Antibody Fv against a cyanobacterial putative restriction endonuclease domain

The binder covered a surface made of one helix face, neighboring strands and loops rich in glutamate and glycine. The target was a putative restriction endonuclease domain-containing protein from Cyanophyceae, possibly just one domain of it. All structures and changes in binding described here were computed rather than measured.

Target: MTTVLNLKPLQDKMQEYLASGLRLGWLINYQDRQVEIYREGTGVDVVAMPVVLSGEEILPGFRLEIL

Starting Fv: VH: QVQLQESGPGLVKPSETLSLTCTVSGGSISDYYTRWGWIRQPPGKGLEWIGSIYYNGISFYNPSLKSRVTISVDTSKNQFSLKMNSMTAADTAVYYCARLPRRLISSSGYLKTRDDDYWGQGTLVTVSS VL: QSALTQPPSVSGAPGQRVAISCTGSSAIIESSYGVHWYQQLPRTAPKLLIYGNSNRPSGVPDRFSGSQSGTSASLVITGLQPEDEADYFCQSYDRSLRANVFGTGTKVTVL

Binder residues are marked HC (heavy chain) or LC (light chain), and unmarked residues belong to the target. Numbering is sequential along each chain. Each variant was compared with the parent, the best design up to that point.

1. HC R103Y, HC S107H and LC Y93R were together predicted to be deleterious. In CDR-L3, LC Arg93 kept the tyrosine's contacts with Glu40 and Gly41 and added a salt bridge to Glu40. In CDR-H3, HC Tyr103 removed a positive charge near Arg39 but lost contact with Asp45, while HC His107 only grazed Val47. The apparently better charge pairing did not pay off.

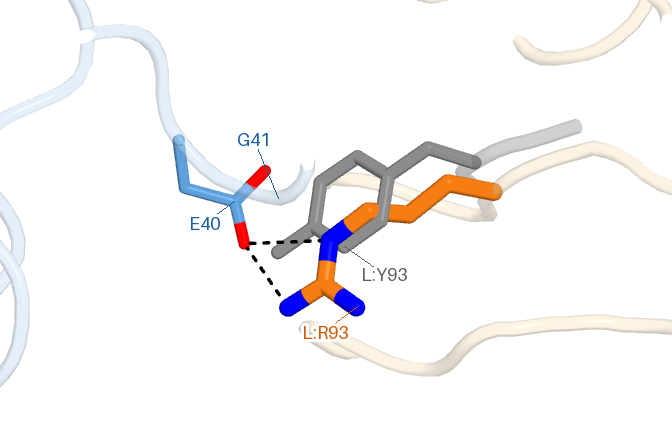
LC Y93R beside Glu40 and Gly41, with the old side chain gray, the new one orange and target residues blue. The close-ups each come from a single predicted structure, whose polar contacts are dashed; only those that persist from model to model count as bonds in the text.

2. With LC S31L and LC Y93H, predicted affinity decreased sharply. The complex could not be modelled reliably, leaving the new contacts unknown. LC Ser31 in CDR-L1 had only brushed Glu57, whereas LC Tyr93 had rested against Glu40 and Gly41, making its loss the likelier cause.

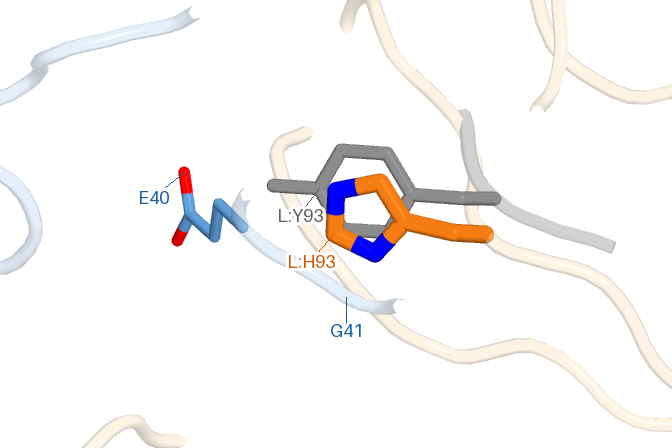
LC Y93H with Glu40 and Gly41.

3. HC Y54W with LC Y33W was predicted to be neutral. HC Trp54 in CDR-H2 kept the contact with Gln15 and also reached Gly43 and Val44, and LC Trp33 lay against Thr42 as the tyrosine had. Both sites seemed to have room for a larger ring without profiting from it.

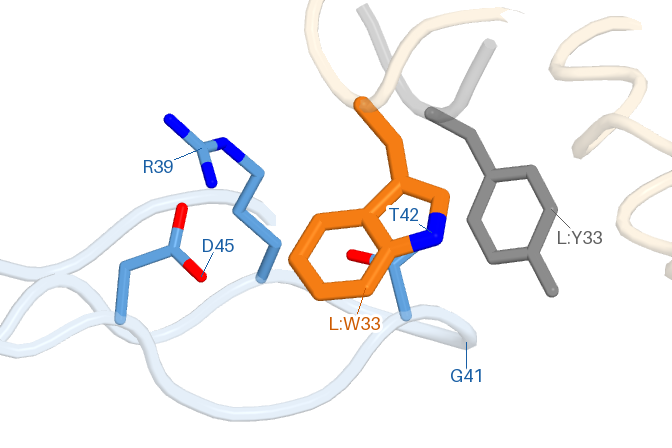
LC Y33W with Arg39, Gly41, Thr42 and Asp45.

4. HC Y32S and HC R102N were computed to be favorable, and this variant became the parent. In CDR-H1, HC Tyr32 had hydrogen-bonded to Tyr38 and the Gln11 backbone. The serine bonded to Gln11 and, through its own backbone, to Gln15. HC Asn102 bonded to the Val44 backbone, where the arginine had made no lasting contact. HC Tyr55 also gained contacts with Lys8 and Asp12, so removing the ring may have let CDR-H2 settle against the helix, though neither substitution was tested alone.

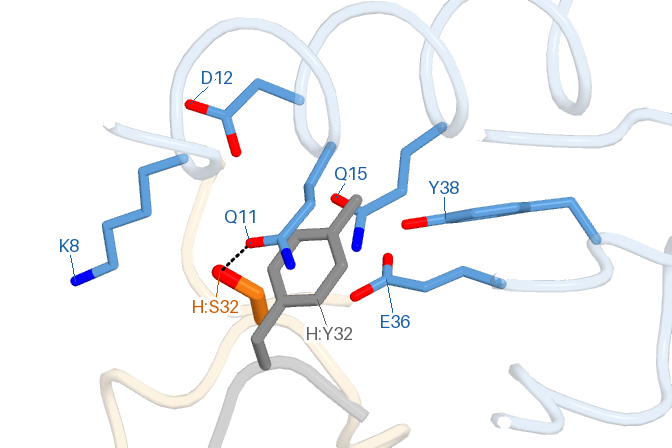
HC Y32S with Lys8, Gln11, Asp12, Gln15, Glu36 and Tyr38.

5. The variant with HC I58R and LC S31N ranked far worse, and no dependable binding mode emerged. HC Ile58 had lain against Gln15 and Glu16 on the helix, where a long, charged side chain may fit poorly. However, LC Ser31 had now been replaced in two variants that could not be placed, so it might have mattered more than its faint contact with Glu57 suggested.

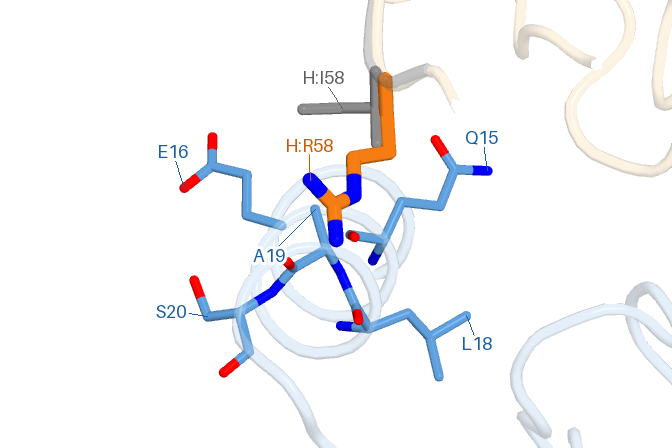
HC I58R, laid onto the earlier design's pose, with Gln15, Glu16, Leu18, Ala19 and Ser20.

6. HC I58V and HC L111V were predicted to be tolerated. HC Val58 kept Gln15 but lost Glu16. HC Val111 in CDR-H3 kept Gln34 but lost Val47, Ala48 and a backbone hydrogen bond with Val46. These contacts apparently contributed little.

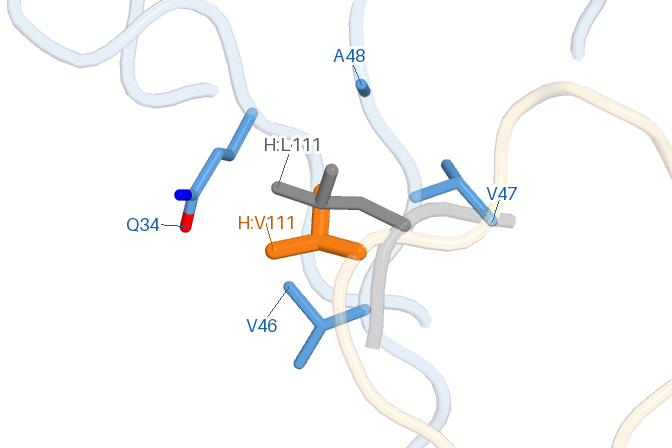
HC L111V with Gln34, Val46, Val47 and Ala48.

7. Predicted affinity decreased with HC S32I and HC Y54K. HC Ile32 still touched Gln11 but lacked the hydroxyl to bond with it, and HC Lys54 left Gln15 for the Thr42 backbone. HC Tyr55 lost Lys8, and HC Asn56 lost its bonds to Asp12 and Gln15, suggesting a looser hold on the helix.

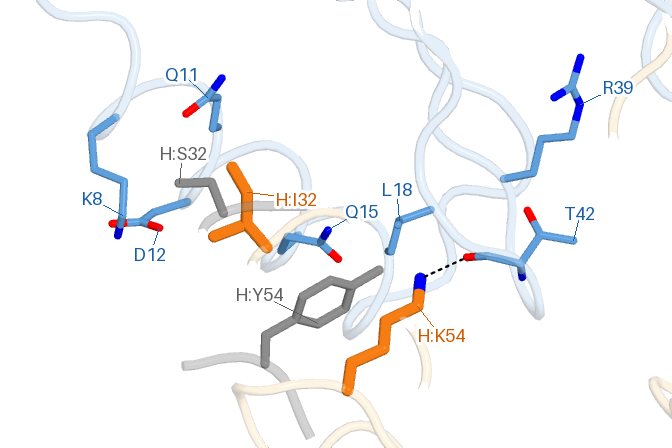
HC S32I and HC Y54K with Lys8, Gln11, Asp12, Gln15, Leu18, Arg39 and Thr42.

8. HC L104R and LC S32H left predicted affinity essentially unchanged. HC position 104 traded a marginal contact with Asp45 for one with Val46. LC His32 stayed against Glu56 but lost the serine's hydrogen bonds to Glu56 and Glu57. Those bonds may have been worth little, as is common where water competes for polar groups.

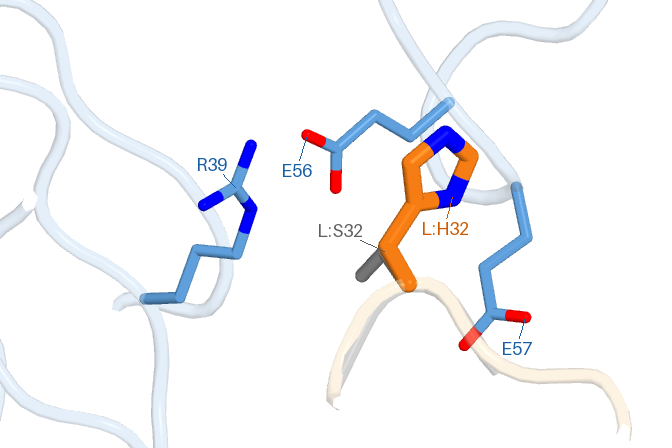
LC S32H with Arg39, Glu56 and Glu57.

9. HC Y33G with LC Y93D was predicted to be severely damaging, and the Fv could not be placed with confidence. HC Tyr33 had bridged helix and strand, hydrogen-bonding to Gln11 and Glu36 while its ring met Val44 and Val46. Glycine offered no such side chain, and LC Asp93 would have put a negative charge near Glu40. Either could have caused the loss.

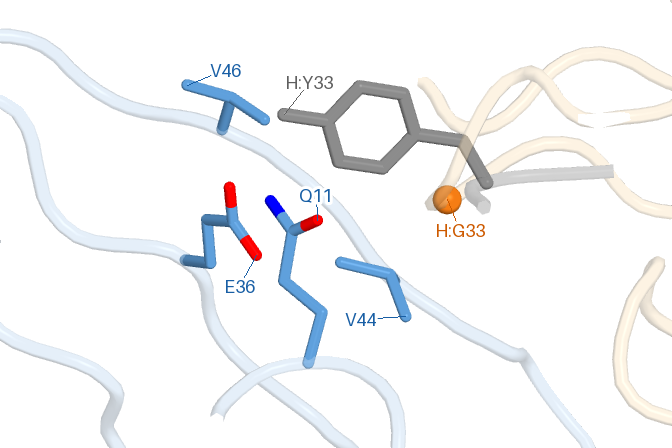
HC Y33G with Gln11, Glu36, Val44 and Val46.

10. HC L100P, HC L104S and LC L97I were predicted to be strongly beneficial, and all were carried into the new parent. HC Ser104 hydrogen-bonded to Arg39 and Asp45, where leucine had merely skimmed Asp45; a hydroxyl can both donate and accept, which suits such a charged pair. HC Tyr54 also gained a bond to Asp12. HC position 100 and LC position 97 made no steady contact before or after, although proline may have stiffened the base of CDR-H3. The individual contributions were not separated.

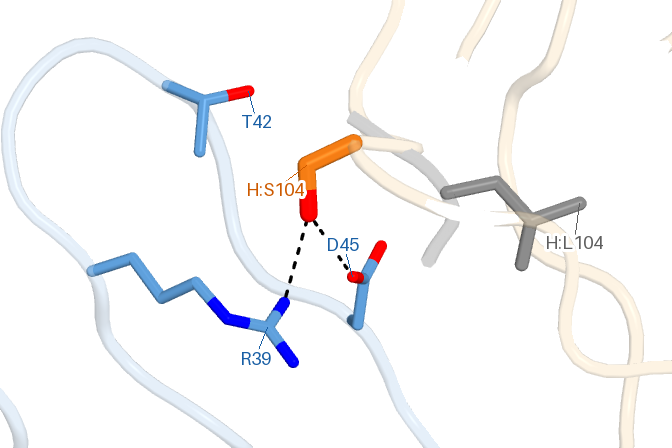
HC L104S with Arg39, Thr42 and Asp45.

11. HC R35V, HC F60V and HC N102Y were computed to be highly unfavorable. The Fv shifted, and HC Tyr54 lost Asp12. HC Val60 gave up the phenylalanine's hydrophobic contacts with Leu18 and Ala19, a plausible cause. HC Val35 met only Thr42, where arginine had loosely spanned the helix and the Glu40 loop. HC Tyr102 kept the asparagine's contacts with Gly43 and Val44.

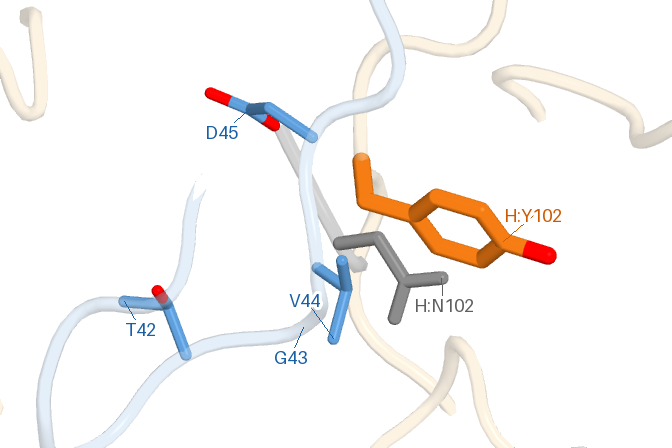
HC N102Y with Thr42, Gly43, Val44 and Asp45.

12. The combination of HC S107R and LC R95K ranked level with the parent. LC Arg95 had formed salt bridges with Glu40 and Glu57 and touched Ile58 and the like-charged Arg23. Lysine kept only the Glu57 bridge, which may have been enough. HC Arg107 lost the serine's slight contact with Val47.

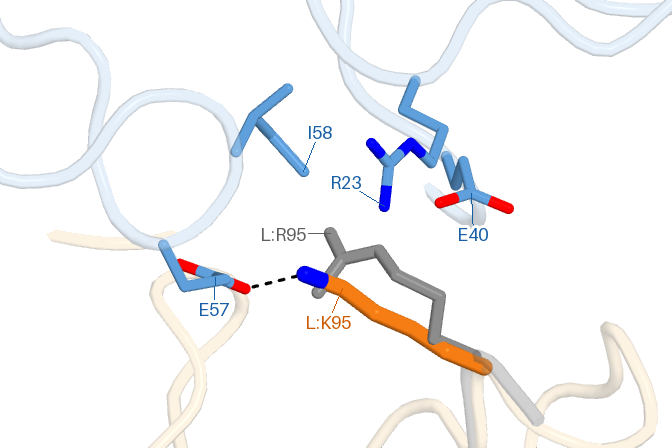
LC R95K with Arg23, Glu40, Glu57 and Ile58.

13. HC Y54L, LC S32A and LC R95T were predicted to be deleterious. HC Leu54 kept Gln15 but lost Asp12, LC Ala32 lost the bonds to Glu56 and Glu57, and LC Thr95 lost both salt bridges. Because the LC Ser32 bonds had seemed dispensable in variant 8, the missing ring or positive charge was the likelier explanation.

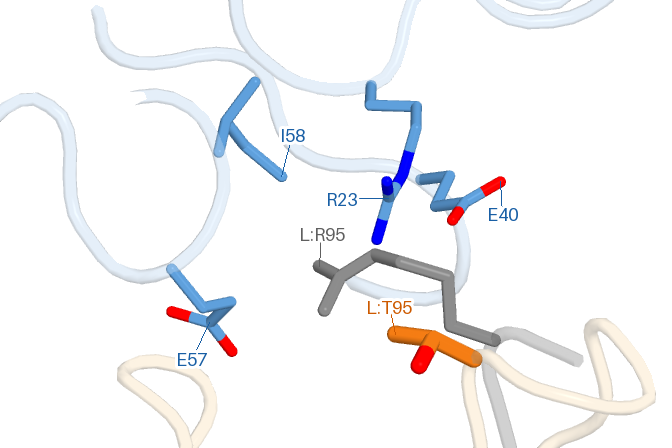
LC R95T with Arg23, Glu40, Glu57 and Ile58.

14. Predicted affinity held steady with HC R35Y, HC N102R and HC Y110R. HC Tyr35 hydrogen-bonded to Gln15 and touched Thr42, in place of the arginine's loose contacts. The new arginines lost the contacts with Gly43, Val44 and Val47, but HC Arg103 gained a salt bridge to Asp45 and HC Ile105 took up Val47. Gains and losses may have cancelled.

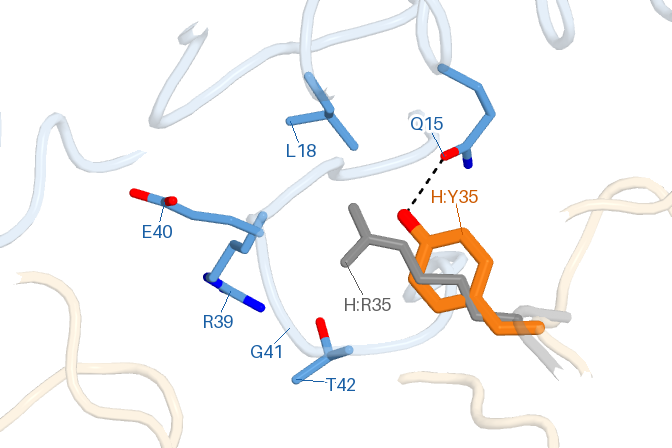
HC R35Y with Gln15, Leu18, Arg39, Glu40, Gly41 and Thr42.

15. HC F60L and LC R98I brought a large decrease in predicted affinity. HC Leu60, though hydrophobic, no longer held Leu18 or Ala19. LC Ile98 lost the arginine's salt bridge to Glu40 and its hydrogen bond to the Leu18 backbone. Both substitutions thus removed contacts around Leu18, pointing to the importance of this end of the helix.

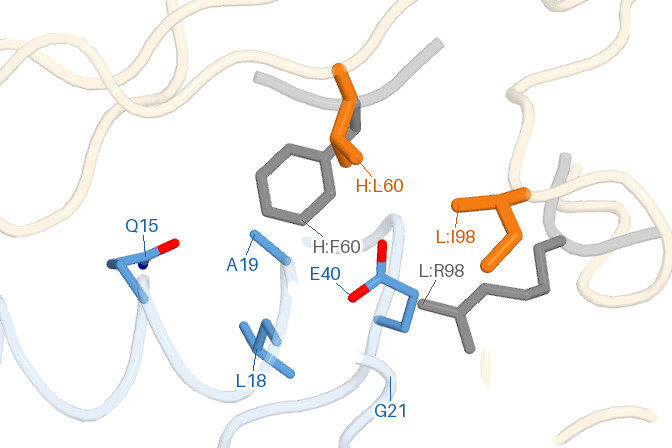
HC F60L and LC R98I with Gln15, Leu18, Ala19, Gly21 and Glu40.

16. HC S30H with HC S104D was predicted to be neutral. HC position 30 remained at the fringe near Lys8. HC Asp104 lost the bonds to Arg39 and Asp45 at no evident cost, casting doubt on those bonds as the main source of the gain in variant 10.

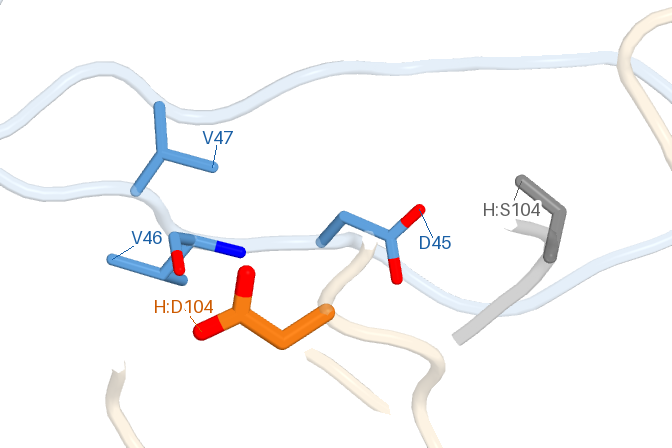
HC S104D, with the old binder laid onto the new pose, near Asp45, Val46 and Val47.

17. HC R35S and LC Y93N ranked much worse than the parent. LC Asn93 touched Thr42 but lost the tyrosine's hydrogen bond to Glu40 and its cover over Gly41. HC Ser35 only skirted that loop, without reaching the helix, and HC Tyr54 moved from Asp12 to Gly43. Shorter side chains may have left the loop poorly supported.

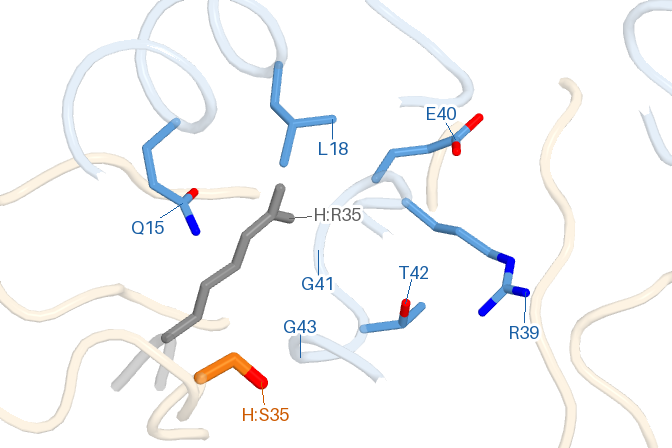
HC R35S with Gln15, Leu18, Arg39, Glu40, Gly41, Thr42 and Gly43.

18. HC F60W and HC L111F were predicted to be tolerated. HC Trp60 kept Ala19 but not Leu18, and HC Phe111 kept Gln34 but not Ala48. Set against the valine and leucine variants, this suggested that HC position 60 favored an aromatic ring.

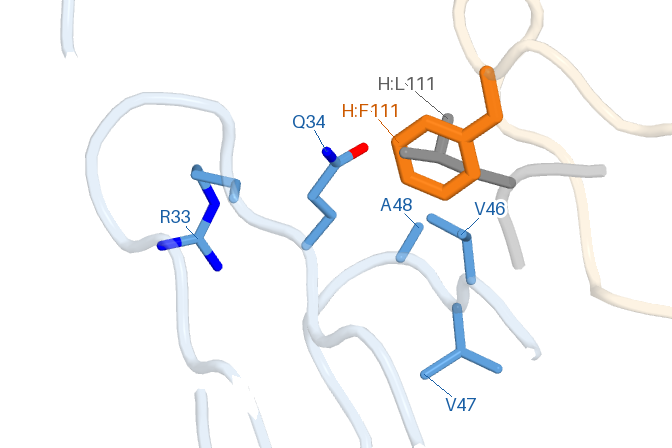
HC L111F, with the old binder laid onto the new pose, near Arg33, Gln34, Val46, Val47 and Ala48.

The best design was variant 10, carrying HC Y32S, HC L100P, HC R102N, HC L104S and LC L97I. It ranked far better than the starting Fv, and its predicted interface was moderately confident.

Final Fv: VH: QVQLQESGPGLVKPSETLSLTCTVSGGSISDSYTRWGWIRQPPGKGLEWIGSIYYNGISFYNPSLKSRVTISVDTSKNQFSLKMNSMTAADTAVYYCARPPNRSISSSGYLKTRDDDYWGQGTLVTVSS VL: QSALTQPPSVSGAPGQRVAISCTGSSAIIESSYGVHWYQQLPRTAPKLLIYGNSNRPSGVPDRFSGSQSGTSASLVITGLQPEDEADYFCQSYDRSIRANVFGTGTKVTVL

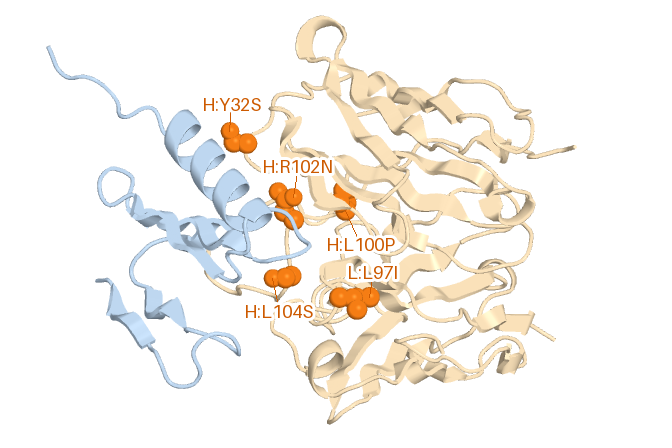
The final complex, with the target pale blue, the binder pale orange and side chains that differ from the start as orange spheres.

The predictions favored a binder that held both the helix and the Glu40 loop, although every position was judged from combined substitutions. Along the helix, they favored a small polar residue at HC 32 beside Gln11, tyrosine at HC 33 reaching across to Glu36 and the valines, aromatic rings at HC 54 and HC 60, and a branched hydrophobic residue at HC 58. Around Glu40 and Glu57, they favored tyrosine at LC 93, a positive charge at LC 95 and arginine at LC 98, with a large side chain at HC 35. In CDR-H3, proline at HC 100 and a polar residue at HC 104 accompanied the largest gain, while HC 110 and HC 111 were permissive. The changes to avoid were those seen only in variants with lower predicted affinity, chiefly replacing LC Tyr93 or LC Ser31, shrinking HC 35 or LC 98, putting arginine at HC 58, and removing the ring at HC 33, HC 54 or HC 60.